Researcher: An isoleucine on a loop of the target, a bacterial antibiotic biosynthesis monooxygenase, meets the first helix of an 85-residue minibinder.

The target is: MIARTWNGRVPAHHADGFERHLLATGVAEAARLAGYAGAQILRDEANGHVEFRLITYWDDWAAIRRFAGEELTAAVLYPGDEAYELIPGTTVRHHLVSFGHPLTERPDAA

The starting binder is: SLSEEELFIALYRIFREFRPRAEKLSKADQKAIRLETYRVLIGTPGEESDDELRERVKDLSPEAQEIALEMLKRVRRARRGEADQ

Here is the predicted structure of the unmutated complex.
């Protein structure tokens, strides 16, 4: 299993809109492909911005190539990203997943 | 060259400066400027000449061309690792 990590930053007032856009574009497109194994969206807020980290999980390199094409380290970017004042990472990193514990649904804090 | 964080700060300052200037333009010109800025932002650093940038914005209104060209040149400069500040 291979993790593919992308980062991008938007102004904080665009954060919720951009997340919906990211789910509807990159995550939705990835999720339709054979060999897709899941995704996580992480946020870090600082200085009036939100940095998004999108991690997608894939069975093998062939699956990633179906999504990203031959330039594996190039980010897959989408029309409409610019509406959110996105400053994108134009490259991505890949890591072999050497150990994973499945995430479980956490109870809401009471 | 600029660190990743320094580049982000430089680009964000550019966007903050130009946002109120661009908001006076037509919606079509605003959309076109955002699109062309994004293209420079995601392109390979140093690939676009001044003449190529002018060509990309030639169909905008004269005011929009001036704003766009100034913004695009600053974004390109930041992407090349040339600090404006």
């Amino acid at each position: 299993m291979i993790a593919r990590t992308w980062n991008g930053r938007v102004p904080a007032h665009h954060a919720d809109g951009f997340e919906r856009h990211l789910l509807a574009t990159g995550v939705a497109e990835a999720a339709r492909l054979a060999g897709y194994a899941g995704a996580q969206i992480l946020r870090d807020e600082a200085n009036g911005h939100v940095e998004f980290r999108l991690i997608t999980y894939w069975d093998d390199w062939a699956a990633i190539r179906r999504f990203a094409g031959e330039e594996l380290t190039a980010a897959v970017l989408y029309p409409g990203d610019e509406a959110y004042e996105l400053i994108p990472g134009t490259t991505v990193r890949h890591h072999l997943v050497s150990f994973g514990h499945p995430l479980t649904e956490r109870p809401d804090a009471a | 060259s600029l660190s990743e964080e320094e580049l982000f700060i430089a680009l964000y300052r550019i966007f903050r400066e130009f946002r109120p200037r661009a908001e006076k333009l037509s919606k079509a010109d605003q959309k076109a400027i955002r699109l062309e800025t994004y293209r420079v932002l995601i392109g390979t650093p140093g690939e676009e000449s001044d003449d190529e940038l002018r060509e990309r914005v030639k169909d905008l209104s004269p005011e929009a061309q001036e704003i766009a060209l100034e913004m695009l040149k600053r974004v390109r400069r930041a992407r090349r690792g040339e600090a404006d500040q």

How do they fit together?

Modeller: All structures and binding changes here come from computation, not measurement. On binder helix 1, Phe8, Leu11 and Phe15 gather around that isoleucine, Ile87, while helix 2 lies along the target from Leu77 to Pro88. Each candidate is made from the best design so far, the template, and compared with it.

Researcher: What does alanine in place of Leu35, on helix 2, do?

Modeller: It scores below the template. Leucine rests against the target's Glu82, and with alanine no reliable pose emerges. A methyl group is probably too short to reach.

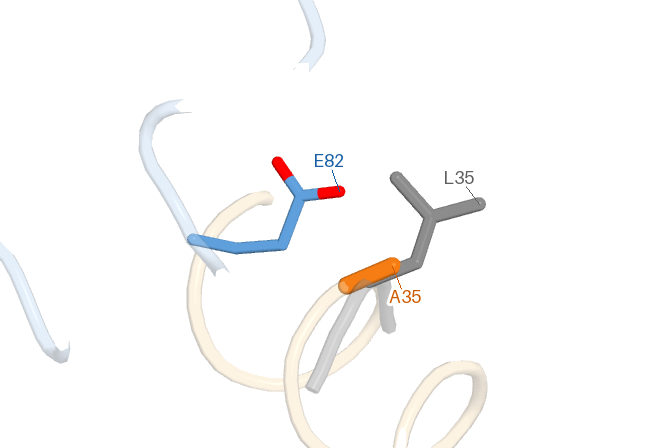
Alanine in place of Leu35, overlaid on the template's pose near target Glu82, with the old side chain gray, the new orange and the target's residues blue. These views use one predicted model apiece and draw its polar contacts as dashes; the text goes by what most predictions agree on, which may be fewer bonds.

Researcher: And methionine in place of Phe15?

Modeller: That is predicted to bind worse. The ring lies against the target's Ile87, and a flexible chain may cover it less well, though this candidate's placement is uncertain.

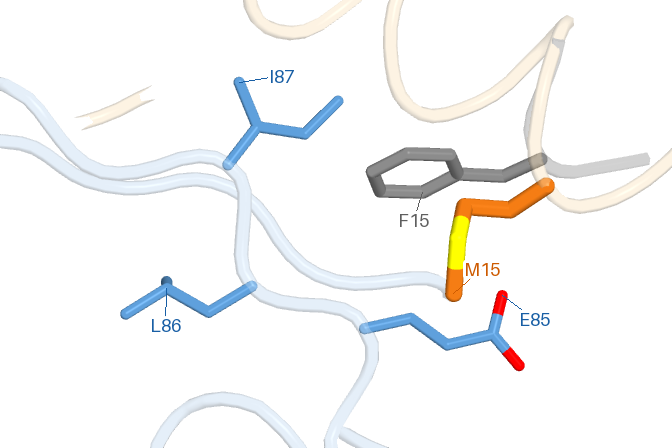
Methionine in place of Phe15, overlaid on the template's pose near target Glu85, Leu86 and Ile87.

Researcher: Tyrosine in place of Glu5, on helix 1?

Modeller: The replacement is predicted to be harmful. Glutamate forms a salt bridge with Arg9 on a target strand. Neutral tyrosine cannot supply that charge, and no clear pose results.

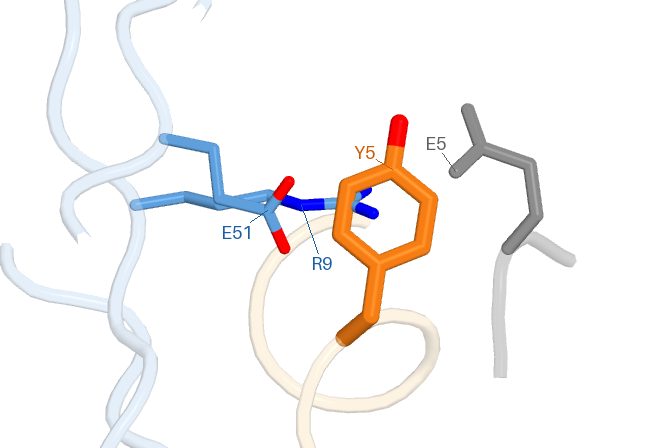
Tyrosine in place of Glu5, overlaid on the template's pose near target Arg9 and Glu51.

Researcher: What about lysine in place of Met71, on helix 4?

Modeller: It scores far above the starting design and becomes the template. Neither residue holds a steady contact with the target, and binder Leu41 loses touch with target Pro88, so the contacts do not explain the gain.

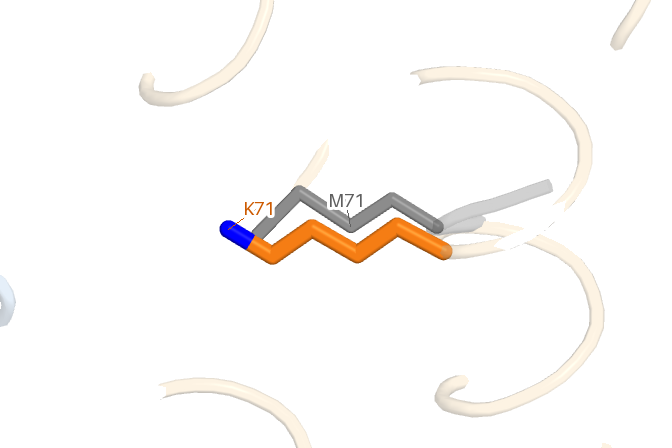
Lysine in place of Met71, with no target residue close enough to draw.

Researcher: Alanine in place of Ile42, on helix 2?

Modeller: This is predicted to bind much worse. Isoleucine meets the target's loop residue Leu77. Alanine probably gives up that hydrophobic contact, and the binder's position becomes uncertain.

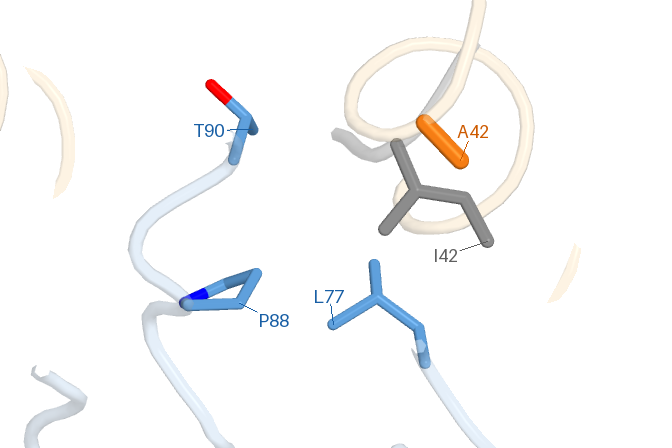
Alanine in place of Ile42, with target Leu77, Pro88 and Thr90.

Researcher: Phenylalanine in place of Tyr38, a turn away?

Modeller: It is predicted to be harmless, scoring about level, and the template keeps tyrosine. Both rings sit against the target's Asp81, Glu82, Leu86 and Pro88. The hydrogen bond to Asp81 disappears, as does binder Tyr12's contact with target His49, which suggests that the ring matters more than its hydroxyl.

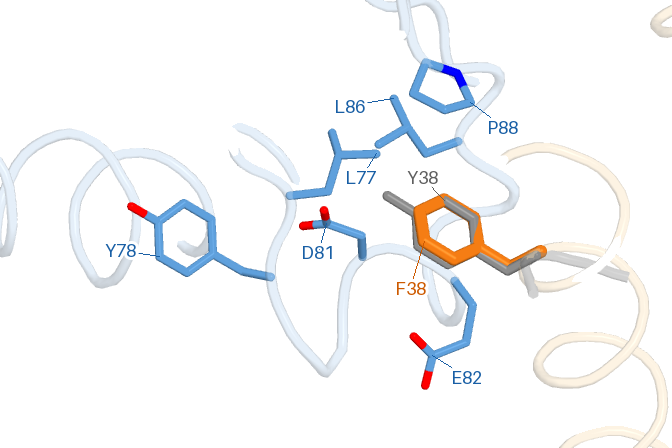
Phenylalanine in place of Tyr38, with target Asp81, Glu82, Leu86 and Pro88.

Researcher: Suppose helix 1 takes threonine in place of Phe15 and phenylalanine in place of Arg19.

Modeller: Together they score far below the template. There, Phe15 touches the target's Glu85 and Ile87, and Arg19 forms a salt bridge with Glu85. The candidate has no dependable pose, and the blame cannot be divided between the replacements.

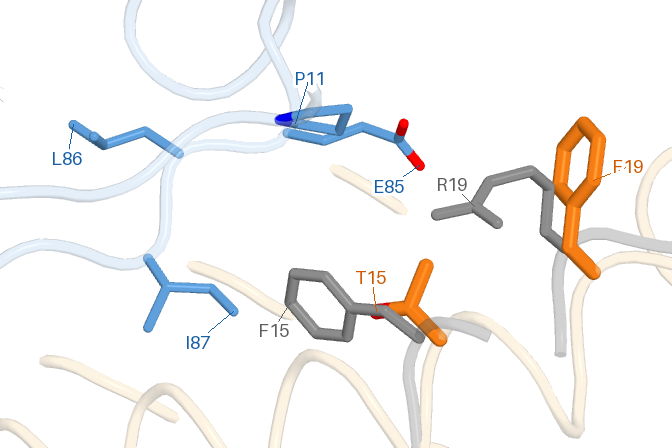
Threonine in place of Phe15 and phenylalanine in place of Arg19, overlaid on the template's pose near target Glu85 and Ile87.

Researcher: Valine in place of Arg34, on helix 2?

Modeller: That is predicted to be very harmful. Arginine only grazes the target's Glu82, Ala83 and Glu85, yet valine leaves the pose unresolved. A long, positive side chain may suit this acidic patch even without tight contact.

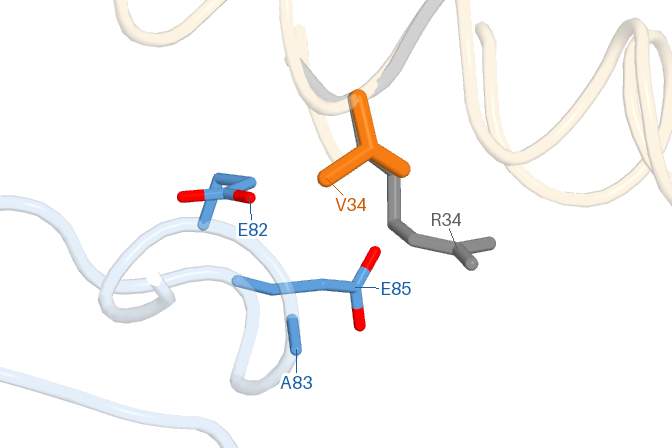
Valine in place of Arg34, overlaid on the template's pose near target Glu82, Ala83 and Glu85.

Researcher: How does methionine in place of Phe8 fare?

Modeller: It scores below the template. Phenylalanine touches the target's Arg9, His49 and Ile87, while methionine keeps Arg9 and Ile87 but misses His49. Spanning them seems to take a broad side chain.

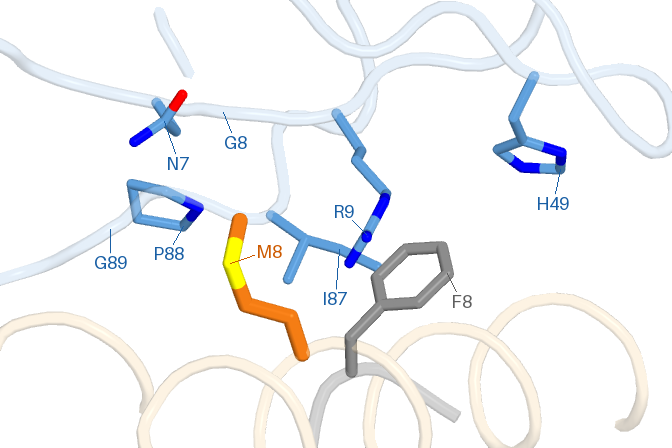
Methionine in place of Phe8, with target Arg9, His49 and Ile87.

Researcher: Lysine in place of Glu5?

Modeller: The candidate is predicted to bind far worse. It cannot be placed reliably, plausibly because the salt bridge to the target's Arg9 gives way to repulsion between like charges.

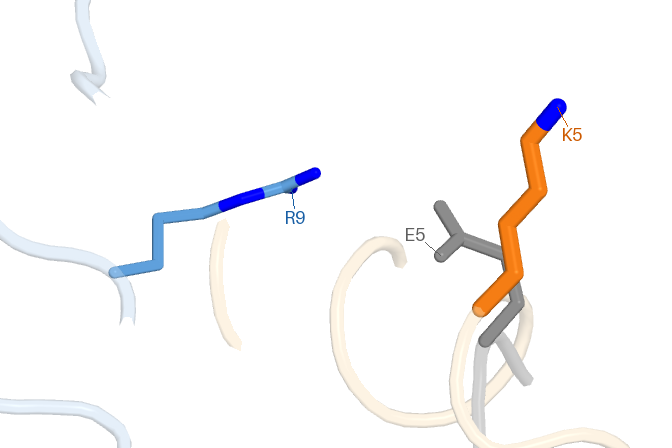
Lysine in place of Glu5, with target Arg9.

Researcher: And methionine in place of Ile42?

Modeller: It scores far below the template. Isoleucine's contact with target Leu77 gives way to an uncertain pose. Since alanine also fares badly, the position may need isoleucine's branched shape as well as its hydrophobicity.

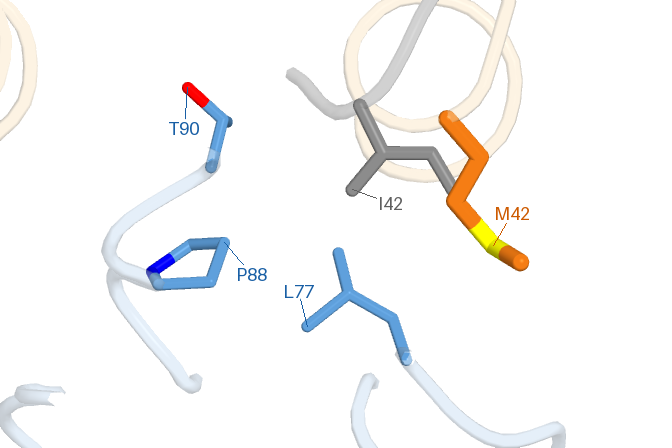
Methionine in place of Ile42, with target Leu77, Pro88 and Thr90.

Researcher: Tryptophan in place of Arg19?

Modeller: This is predicted to be strongly harmful. Tryptophan cannot keep the salt bridge to target Glu85, and no convincing pose appears. Its bulk could matter as much as the missing charge.

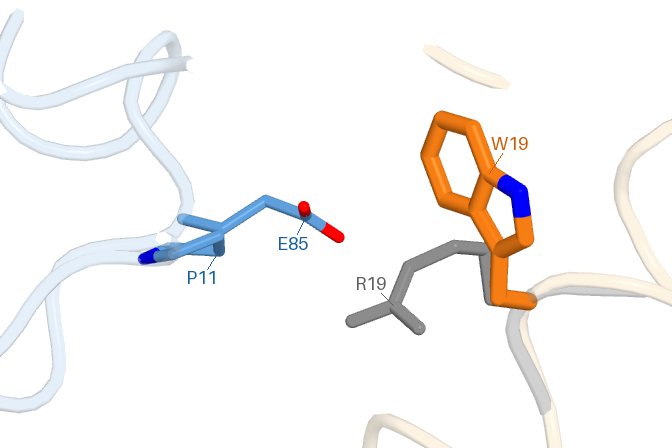
Tryptophan in place of Arg19, overlaid on the template's pose near target Pro11 and Glu85.

Researcher: What happens with glutamate in place of Leu11?

Modeller: It is predicted to bind much worse. Leucine lies against the target's Ile87, whereas the candidate has no settled position. Burying a charge against that nonpolar side chain is probably costly.

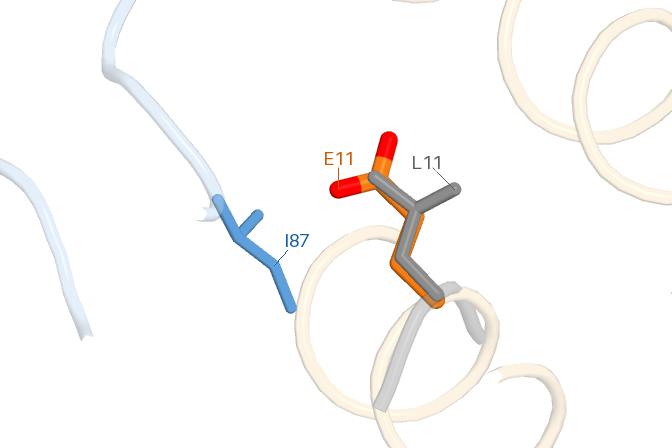
Glutamate in place of Leu11, overlaid on the template's pose near target Ile87.

Researcher: Tryptophan in place of Tyr12, with glutamine in place of Arg19, both on helix 1?

Modeller: The pair scores above the template, and both are carried forward. Tyrosine touches only the target's His49, while the larger tryptophan also reaches Pro11 and Gly48. Glutamine gives up the salt bridge and just brushes target Glu85. Wider packing may outweigh that loss, but neither replacement is assessed alone.

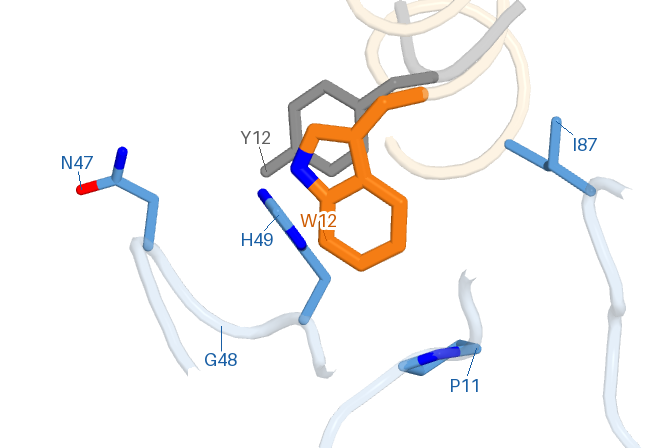
Tryptophan in place of Tyr12, with target Pro11, Gly48 and His49.

Researcher: Lysine in place of the new Gln19?

Modeller: It scores far below the template. Lysine makes a salt bridge with target Glu85, which glutamine hardly reaches, so the contacts leave the loss unexplained.

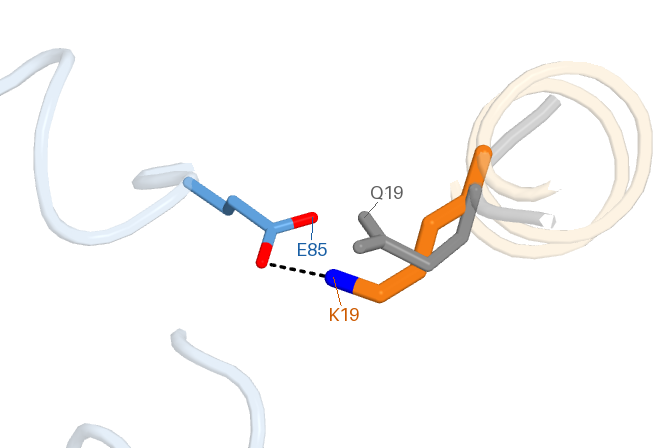
Lysine in place of Gln19, with target Glu85.

Researcher: Tyrosine in place of Phe15?

Modeller: This replacement is predicted to be helpful and joins the template. The ring keeps the target's Glu85 and trades Ile87 for Pro11, while binder Arg34 settles against target Ala83 and Glu85. Given the methionine result, the position seems to favor an aromatic ring, with a hydroxyl perhaps suiting its partly polar surroundings.

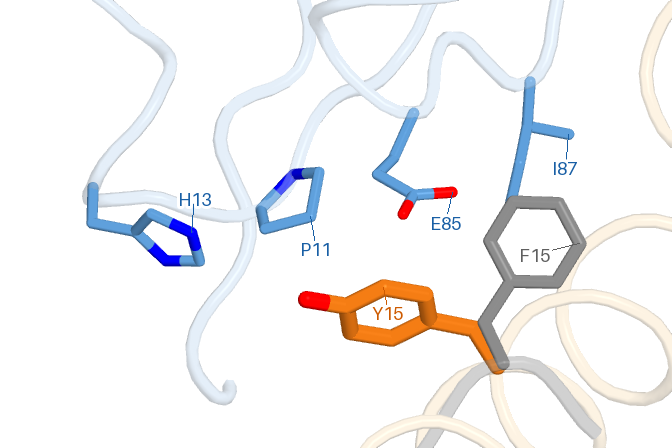
Tyrosine in place of Phe15, with target Pro11, His13, Glu85 and Ile87.

Researcher: Tyrosine in place of Arg34, together with histidine in place of Leu35?

Modeller: That candidate is predicted to bind far worse. Both original residues contact target Glu82, and arginine also meets Ala83 and Glu85. No trustworthy pose remains, and lost charge, altered packing or both could be responsible.

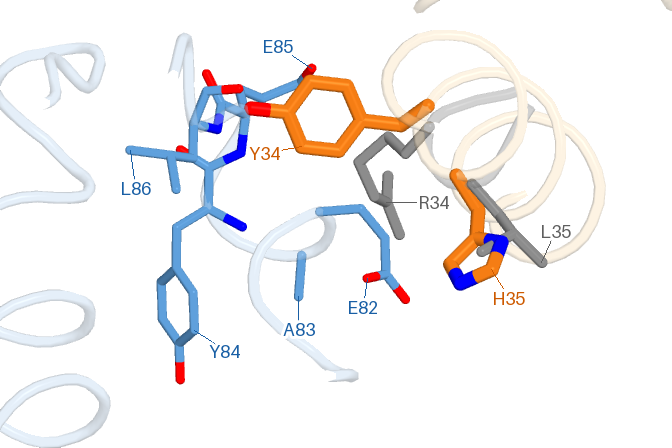
Tyrosine in place of Arg34 and histidine in place of Leu35, overlaid on the template's pose near target Glu82, Ala83 and Glu85.

Researcher: Histidine in place of Phe8?

Modeller: It is predicted to be very harmful. The pose is uncertain, and a smaller, more polar ring probably cannot reproduce phenylalanine's fit against the target's Arg9, His49 and Ile87.

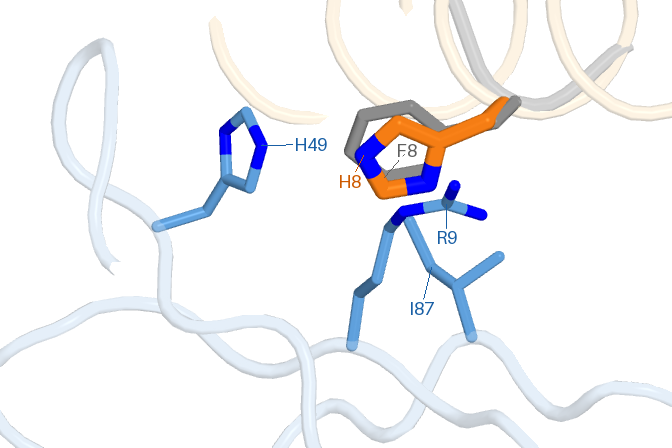
Histidine in place of Phe8, overlaid on the template's pose near target Arg9, His49 and Ile87.

Researcher: Which design comes out best?

Modeller: The one with lysine in place of Met71, tryptophan in place of Tyr12, glutamine in place of Arg19 and tyrosine in place of Phe15. It scores far above the start, and its interface is predicted with confidence.

Its sequence is: SLSEEELFIALWRIYREFQPRAEKLSKADQKAIRLETYRVLIGTPGEESDDELRERVKDLSPEAQEIALEKLKRVRRARRGEADQ

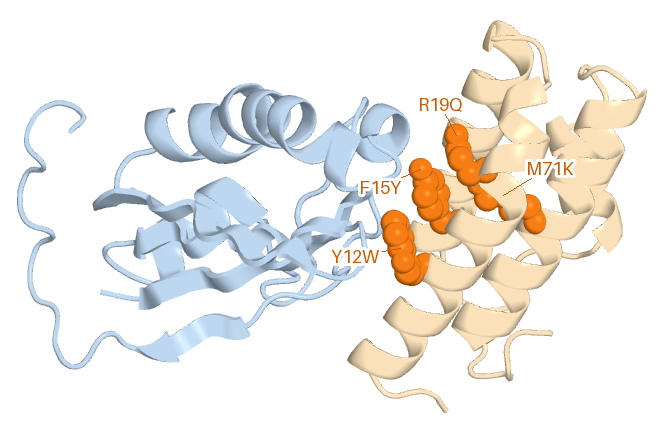
The final complex, with the target pale blue, the binder pale orange and side chains that differ from the start as orange spheres.

Researcher: So what does this target want from a binder?

Modeller: On binder helix 1, the predictions favor acidic Glu5 opposite target Arg9, and hydrophobic Phe8 and Leu11 against target Ile87. Aromatic Trp12 and Tyr15 reach target Pro11, although tryptophan's benefit is seen only alongside Gln19.

On helix 2, they favor long, positive Arg34 and nonpolar Leu35 beside target Glu82, and a ring at position 38, hydroxyl optional, against target Leu86 and Pro88. Leu41 touches that proline again in the best design, and branched Ile42 meets target Leu77. Away from the interface, binder Lys71 is favored for unclear reasons.

The predictions argue against removing or reversing the binder's charge at position 5, putting an acid at 11, shrinking 35 or 42, or using valine at 34. They also disfavor methionine at 8, 15 or 42, histidine at 8, and tryptophan or lysine at 19, even though that lysine makes a salt bridge.